# Mutating a minibinder against a DUF1284 protein

The target is a DUF1284 domain-containing protein from Hyphomicrobiales.

Target sequence: MTVELRGHHLLCMLTFVGKGYNPAFTANYLRIVERLNTGEDIRLVAGPDDICQCLIETEDEPHCFNDSVIERDASAIEEVQKVLGRALPMGEAFSLSGPEIAKLRAAYQEGRMQQACGGCEWQETCRAIARRGFPGACLQ

Starting binder: SLFLYALKNPKPRMPFLMAVYYDFLDEIEEMAANGKITPEELKEYEAFAERLFEEYEAAIYRNQ

Predicted starting complex, target first:
Amino acid sequence: MTVELRGHHLLCMLTFVGKGYNPAFTANYLRIVERLNTGEDIRLVAGPDDICQCLIETEDEPHCFNDSVIERDASAIEEVQKVLGRALPMGEAFSLSGPEIAKLRAAYQEGRMQQACGGCEWQETCRAIARRGFPGACLQ
Amino acid sequence: SLFLYALKNPKPRMPFLMAVYYDFLDEIEEMAANGKITPEELKEYEAFAERLFEEYEAAIYRNQ
């Protein structure tokens, strides 16, 4: 099985601490992170991904279809590739190692890649989690 | 503080609740670092903030 993720969720998962929009969304996100923690690959997708699925079913116009989110996806992928020093082709399976996740977290904490979160309702929360050293972050 | 004011909002969304909670923790930690409150007072404020966060978190989920 491969986890489908849109681009900006590469950044969001760095600061995910088990709290989300509602219990169903959060439970789904926890399952996805556990799959990644056990070594499942990621496939980047355009538009809604496995994390979005719960919101699509529970909201009339989920934020995951906003045009600004598509721009954030592209920006996030570009920034992650710069930090990791490798390409992450859309639609191809890849994995992130523990050291790579740590590298992304360090870069995010320094202020890099945070512009990809512009306009996100979680922006201030993610910045605060990063500032405090990612306490309770679920992705390993 | 902004945390206490924000919690007068009858239905805060989770990202907002978390943001104001962390801002409050930063504030009281800075106050303790500057000697404005004692380490014991800091622990009391942290426990108070945690109880309030949990209470509002439960309220958010009750309305799902």
């Amino acid at each position: 099985m491969t986890v489908e993720l849109r681009g900006h969720h590469l950044l969001c998962m760095l600061t995910f601490v088990g709290k989300g929009y509602n219990p169903a969304f959060t439970a789904n996100y926890l399952r996805i992170v556990e799959r990644l923690n056990t070594g499942e690959d990621i496939r980047l997708v355009a538009g809604p991904d496995d994390i979005c699925q719960c919101l699509i079913e529970t909201e009339d116009e989920p934020h995951c279809f906003n045009d600004s989110v598509i721009e954030r996806d592209a920006s996030a992928i570009e920034e992650v590739q710069k930090v990791l020093g490798r390409a992450l082709p859309m639609g191809e399976a890849f994995s992130l190692s523990g050291p790579e996740i740590a590298k992304l977290r360090a870069a995010y904490q320094e202020g890099r890649m945070q512009q990809a979160c512009g306009g996100c309702e979680w922006q201030e929360t993610c910045r605060a989690i990063a500032r405090r050293g990612f306490p309770g972050a679920c992705l390993q | 503080s902004l945390f206490l004011y924000a919690l007068k909002n009858p239905k805060p969304r989770m990202p907002f609740l978390m943001a104001v909670y962390y801002d409050f923790l930063d504030e009281i930690e800075e106050m303790a670092a500057n000697g404005k409150i004692t380490p014991e007072e800091l622990k009391e404020y942290e426990a108070f903030a945690e109880r309030l966060f949990e209470e509002y978190e439960a309220a958010i989920y009750r309305n799902q």

Every structure and binding outcome here comes from computation, not from experiment.

1. What happens if the binder takes Y22W and Y61M, where Y22 rests against target A128, I129 and R132, and Y61 against target N22 and P23? The mutant scores below the starting design, which remains the incumbent. M61 keeps the same partners, but W22 trades target I129 for P135, and binder L25 loses target R132. The larger ring may fit less well, though its effect is not isolated.

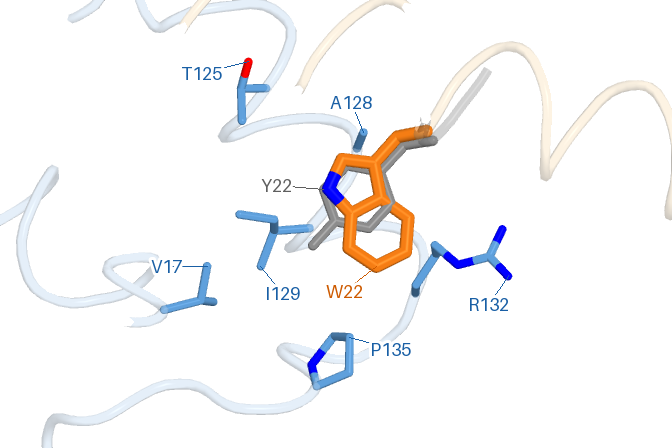
Y22W near target A128, I129, R132 and P135, with the old side chain gray, the new one orange and target residues blue. Here and below, any dashes link polar atoms that lie close in one sampled model; the discussion ignores those that don't recur across predictions.

2. How about M14L, P15L, F53Q and Y61V? M14 touches target G20 and W122, while P15 meets target E121 and W122 and makes a backbone hydrogen bond to T125. F53 grazes target K19, and Y61 covers target N22 and P23. Predicted binding is far weaker, with no reliable placement of the binder. Losing the rigid proline may disturb the start of helix 2.

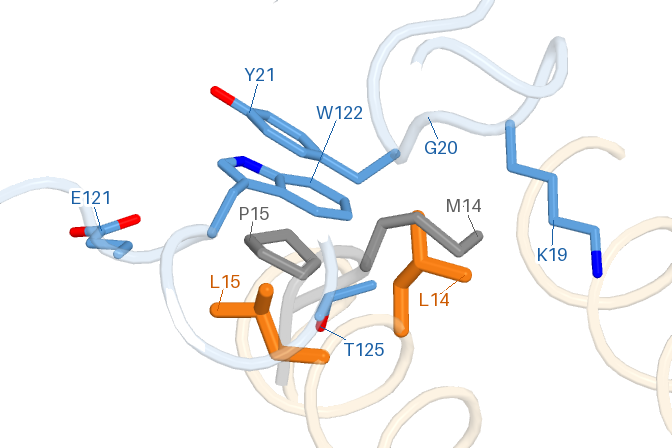
M14L and P15L beside target G20, E121, W122 and T125.

3. What do Y22F, K43E, E57A and Y61F do? The tyrosines have the partners just described, K43 has no steady partner on the target, and E57 forms a salt bridge with target K19. The set is expected to reduce affinity. The phenylalanines keep the tyrosines' contacts, but A57 lets go of K19, a plausible cause. Binder A19 also gains target E124, while binder Q64 loses target N22.

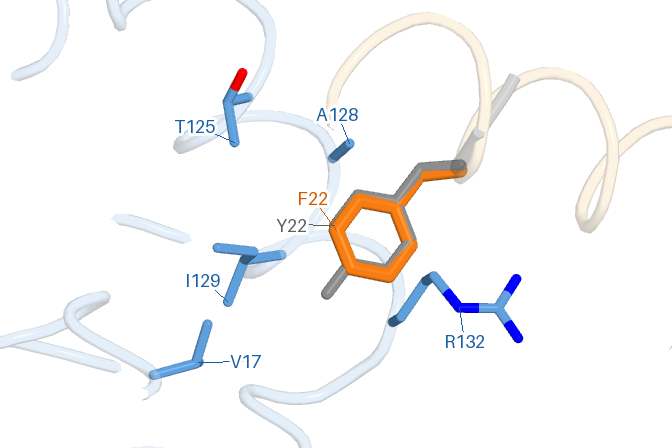
Y22F among target V17, A128, I129 and R132.

4. Does anything change with P12L and A59R, at loop and helix 3 positions that make no lasting contact with the target? This mutant scores above the incumbent and replaces it. Neither new side chain engages the target, so the contacts do not explain the gain.

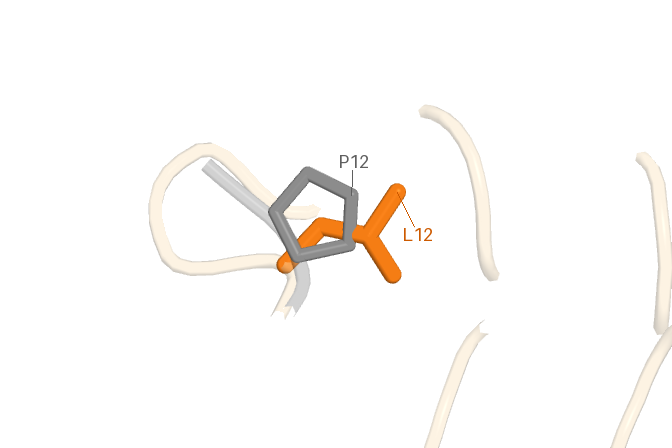
P12L, with no target residue near enough to draw.

5. Where do R13L, L25Y, F53H and Y61W lead? R13 lies against target Y21 and pairs with E121, L25 touches target R132, F53 brushes target K19, and Y61 sits on target P23. They are predicted to destabilize the complex severely, and no trustworthy pose emerges. A lost charge pair or crowding by larger rings could be responsible.

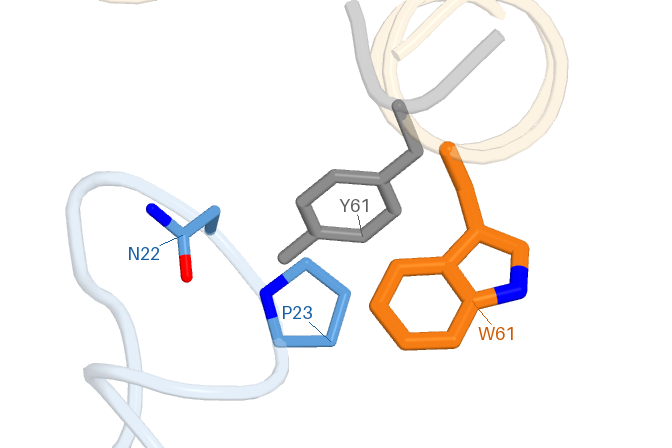
Y61W laid onto the earlier design's pose, beside target N22 and P23.

6. What of F16E, D26Y, K43A and Y61F? F16 and K43 lack steady target contacts, D26 forms salt bridges with target R131 and R132, and Y61 touches target P23. These mutations are expected to enhance affinity, and all carry forward. Y26 lies against the same arginines, F61 meets target N22 and P23, and binder F53 settles on target K19. Binder R13 loses its packing on target Y21 and E121, as does binder M14 on target K19. An aromatic ring may suit arginine's flat end and long stem, but no single mutation can take the credit.

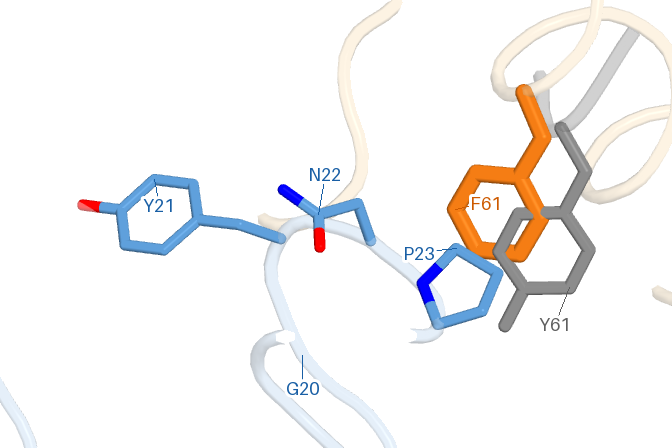
Y61F alongside target G20, Y21, N22 and P23.

7. How does the binder fare with E29L and E57Q, given that E29 pairs with target R132 and E57 with target K19? It scores far below the incumbent and cannot be placed with confidence. Neither replacement is charged, which suggests that at least one of these salt bridges matters.

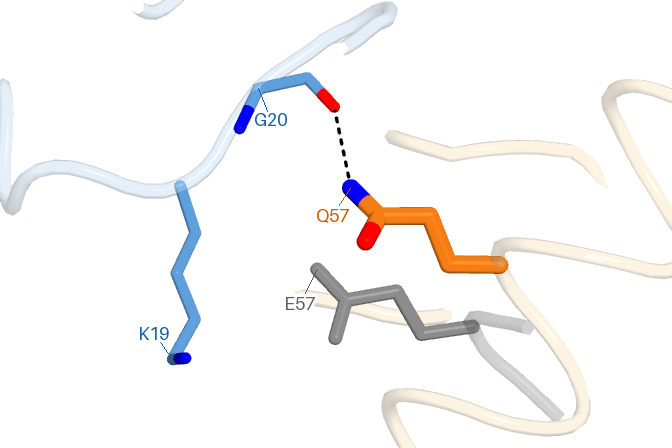
E57Q near target K19 and G20.

8. What follows from L25R, Y26I, E27L and F61S? L25 and Y26 share target R132, Y26 also reaches target R131, E27 has no steady target partner, and F61 covers target N22 and P23. The combination is expected to hurt badly. The pose is uncertain, but removing rings and putting a positive charge near target arginines are both plausible costs.

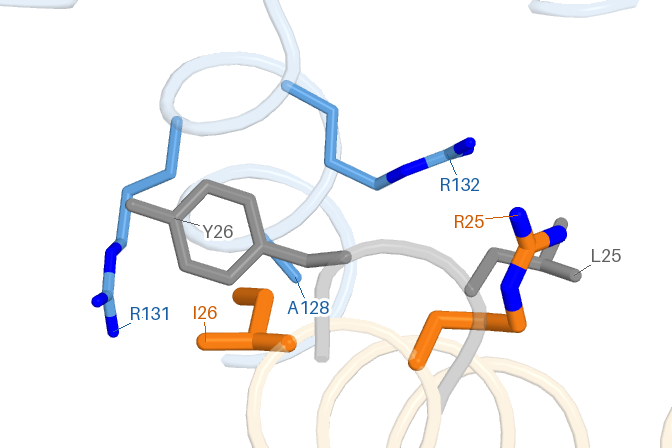
Y26I and L25R beside target A128, R131 and R132.

9. And Y5E, E30R, E46Y and F48E, all at positions without a steady hold on the target? Predicted binding is stronger, and this mutant becomes the incumbent. Y46 just grazes target R132, while binder E57 stops packing against target K19 but keeps its salt bridge. These small shifts leave the gain unexplained.

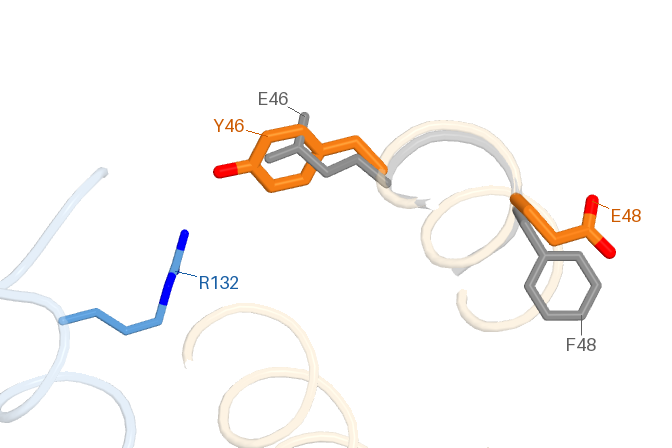
E46Y and F48E with target R132.

10. What should we expect of R13I, E29D, F61Y and Q64Y? R13 pairs with target E121, E29 with target R132, F61 rests on target N22 and P23, and Q64 hydrogen-bonds to the backbone of target Y21. The mutant scores far below the incumbent. D29 keeps its bridge, Y61 adds a hydrogen bond to the backbone of target G20, and binder Y46 adds one to target R132. However, I13 only skims E121, Y64 exchanges its hydrogen bond for packing on N22, and binder Y22 and F53 lose target V17 and K19, respectively. The losses apparently outweigh the additions.

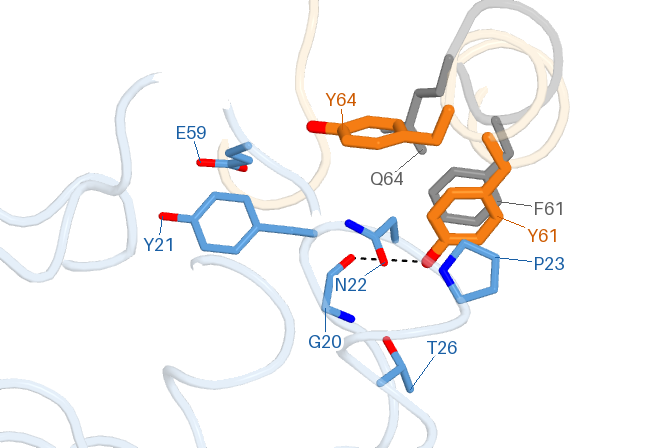
F61Y and Q64Y near target G20, Y21, N22 and P23.

11. What if Y22D accompanies E29D, when Y22 nestles among target V17, A128, I129 and R132, and E29 pairs with that arginine? The change is expected to reduce affinity sharply, and it yields no dependable pose. A short, charged aspartate is probably a poor match for the largely nonpolar patch under the ring.

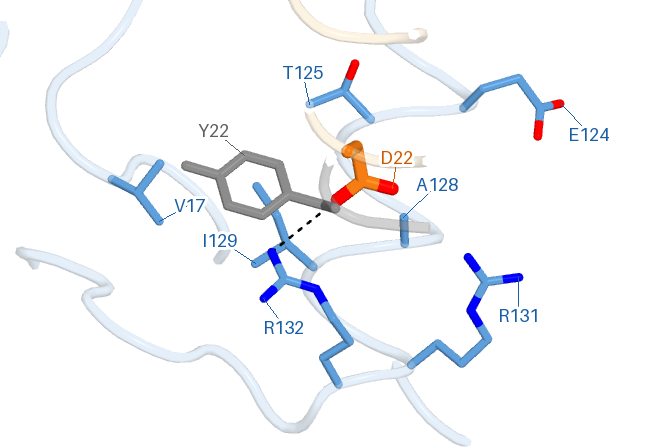
Y22D among target V17, A128, I129 and R132.

12. How do M14Q, A19I, Y22F and Y46F compare? M14 touches target G20 and W122, A19 meets target E124, Y22 fills the patch just described, and Y46 brushes target R132. Predicted binding is much weaker, and the binder's position is unresolved. Since F22 keeps its contacts in mutant 3, suspicion leans toward polar Q14 or bulkier I19, without proof.

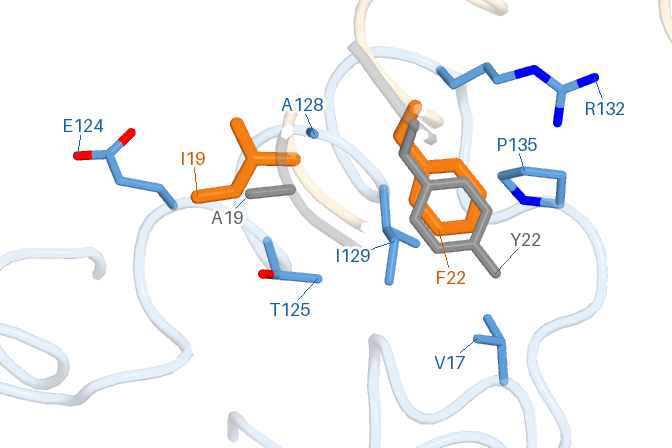
Y22F and A19I near target V17, E124, A128 and I129.

13. What comes of D23G, L25E, E29K and E57P? D23, E29 and E57 pair with target R131, R132 and K19, respectively, and L25 leans on R132. The set is predicted to destabilize the complex greatly, leaving no convincing pose. Lysine may repel target R132, and glycine and proline both tend to weaken helices.

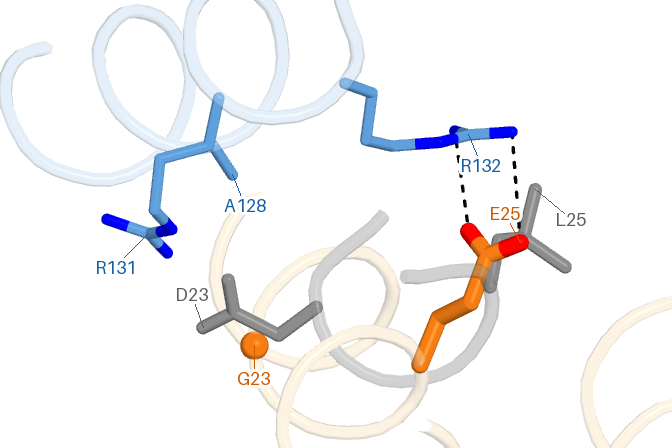
L25E and D23G beside target A128, R131 and R132.

14. Which way do F24Y, Y26D, E48Y and E57A move things? F24 and E48 have no lasting target contact, Y26 lies on target R131 and R132, and E57 pairs with target K19. The result scores far below the incumbent. D26 regains the original salt bridges, but A57 loses K19 and binder Y22 loses target V17. This fits a preference for tyrosine at 26 and glutamate at 57, though neither is tested alone.

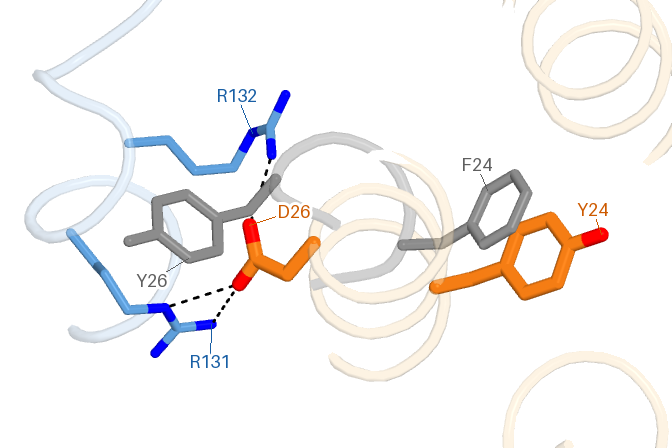
Y26D and F24Y with target R131 and R132.

15. What about M14V, D23Q, L25R and Y46W? M14 sits against target G20 and W122, D23 pairs with target R131, and L25 touches target R132, which Y46 grazes. They are expected to hurt greatly, and no bound arrangement is reliable. Removing an acid and adding a base probably makes helix 2 less welcoming to the target's arginines.

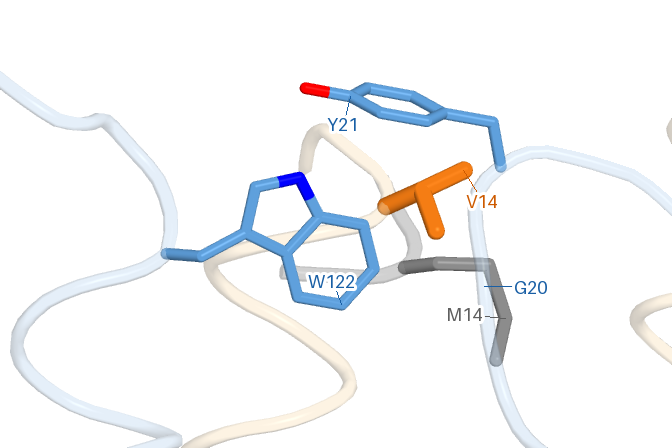
M14V near target G20, Y21 and W122.

16. How does the complex respond to D23R, L25N, E57K and F61L? D23 and E57 pair with target R131 and K19, L25 meets target R132, and F61 covers target N22 and P23. Predicted binding is far weaker. N25 retains R132, but R23 merely skims target E124 and A128, and K57 and L61 disengage. Binder Y22 loses target V17, and binder Q64 its hydrogen bond to target Y21. Reversing charges opposite a positive surface is a likely contributor.

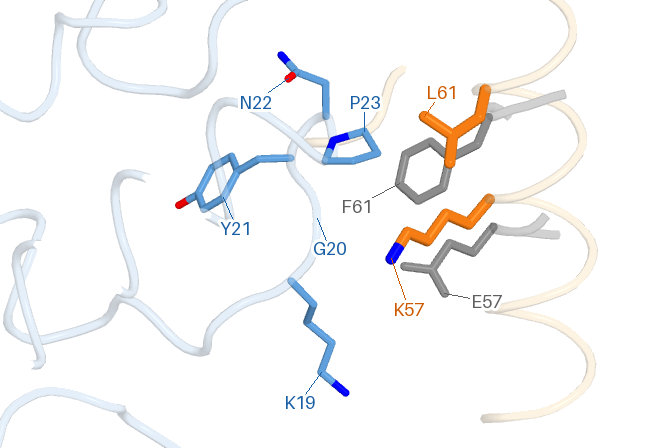
F61L and E57K beside target K19, N22 and P23.

17. What is the effect of Y26F and E29W, where Y26 rests on target R131 and R132 and E29 pairs with the latter? The mutant scores far below the incumbent and has no well-defined pose. Losing the tyrosine hydroxyl could matter, as could losing the glutamate. Every mutant that replaces E29 fares poorly, even with aspartate, hinting that reach matters as well as charge.

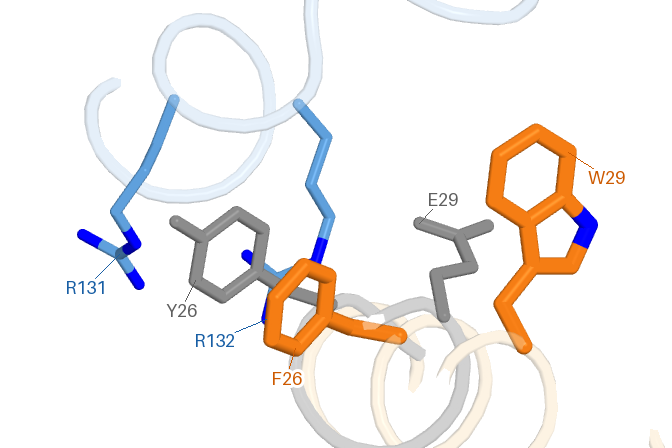
Y26F and E29W near target R131 and R132.

18. What happens with M14V and A19R, when M14 touches target G20 and W122 and A19 touches target E124? The pair is expected to reduce affinity greatly. R19 reaches target E124 and T125, but V14 keeps only W122, and binder Y22 and Q64 lose target V17 and Y21, respectively. Valine may be too short, or arginine's bulk may shift the helix.

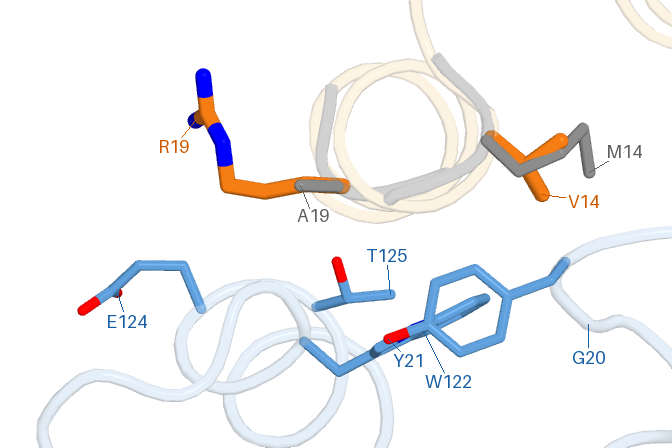
M14V and A19R with target G20, W122, E124 and T125.

The best design overall is mutant 9, which scores far above the start and has a confidently predicted interface. It carries Y5E, P12L, F16E, D26Y, E30R, K43A, E46Y, F48E, A59R and Y61F.

Final binder: SLFLEALKNPKLRMPELMAVYYDFLYEIERMAANGKITPEELAEYYAEAERLFEEYEARIFRNQ

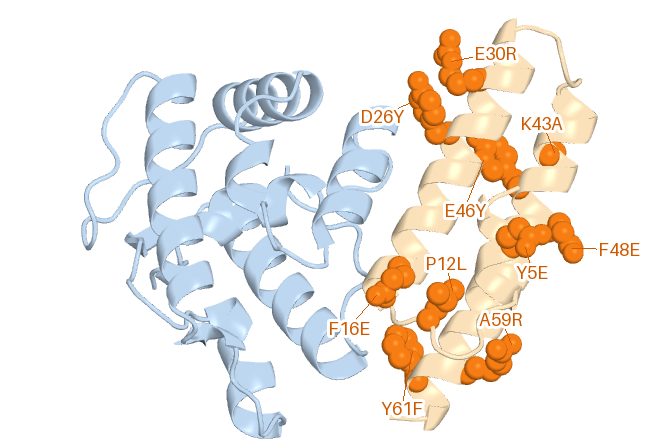
The whole final complex, with the target pale blue, the binder pale orange and side chains that differ from the start as orange spheres.

So what does this target want? Because the mutations always come in groups, each preference is an inference. Along binder helix 2, the predictions favor a largely nonpolar face: M14, P15 and M18 around target W122, a small A19 against target E124, and the ring of Y22 over target V17, A128 and I129. At target R131 and R132, they favor binder acids D23 and E29 combined with packing from L25 and Y26. On helix 3, they favor F53 and an acidic E57 at target K19, and an aromatic F61 on target N22 and P23. In the loops, the preferred design keeps R13 paired with target E121 and Q64 hydrogen-bonded to the backbone of target Y21.

The predictions argue against removing or reversing the acids at binder positions 23, 29 and 57, replacing M14, enlarging A19, putting a charge at 22 or 25, or giving up the ring at 61.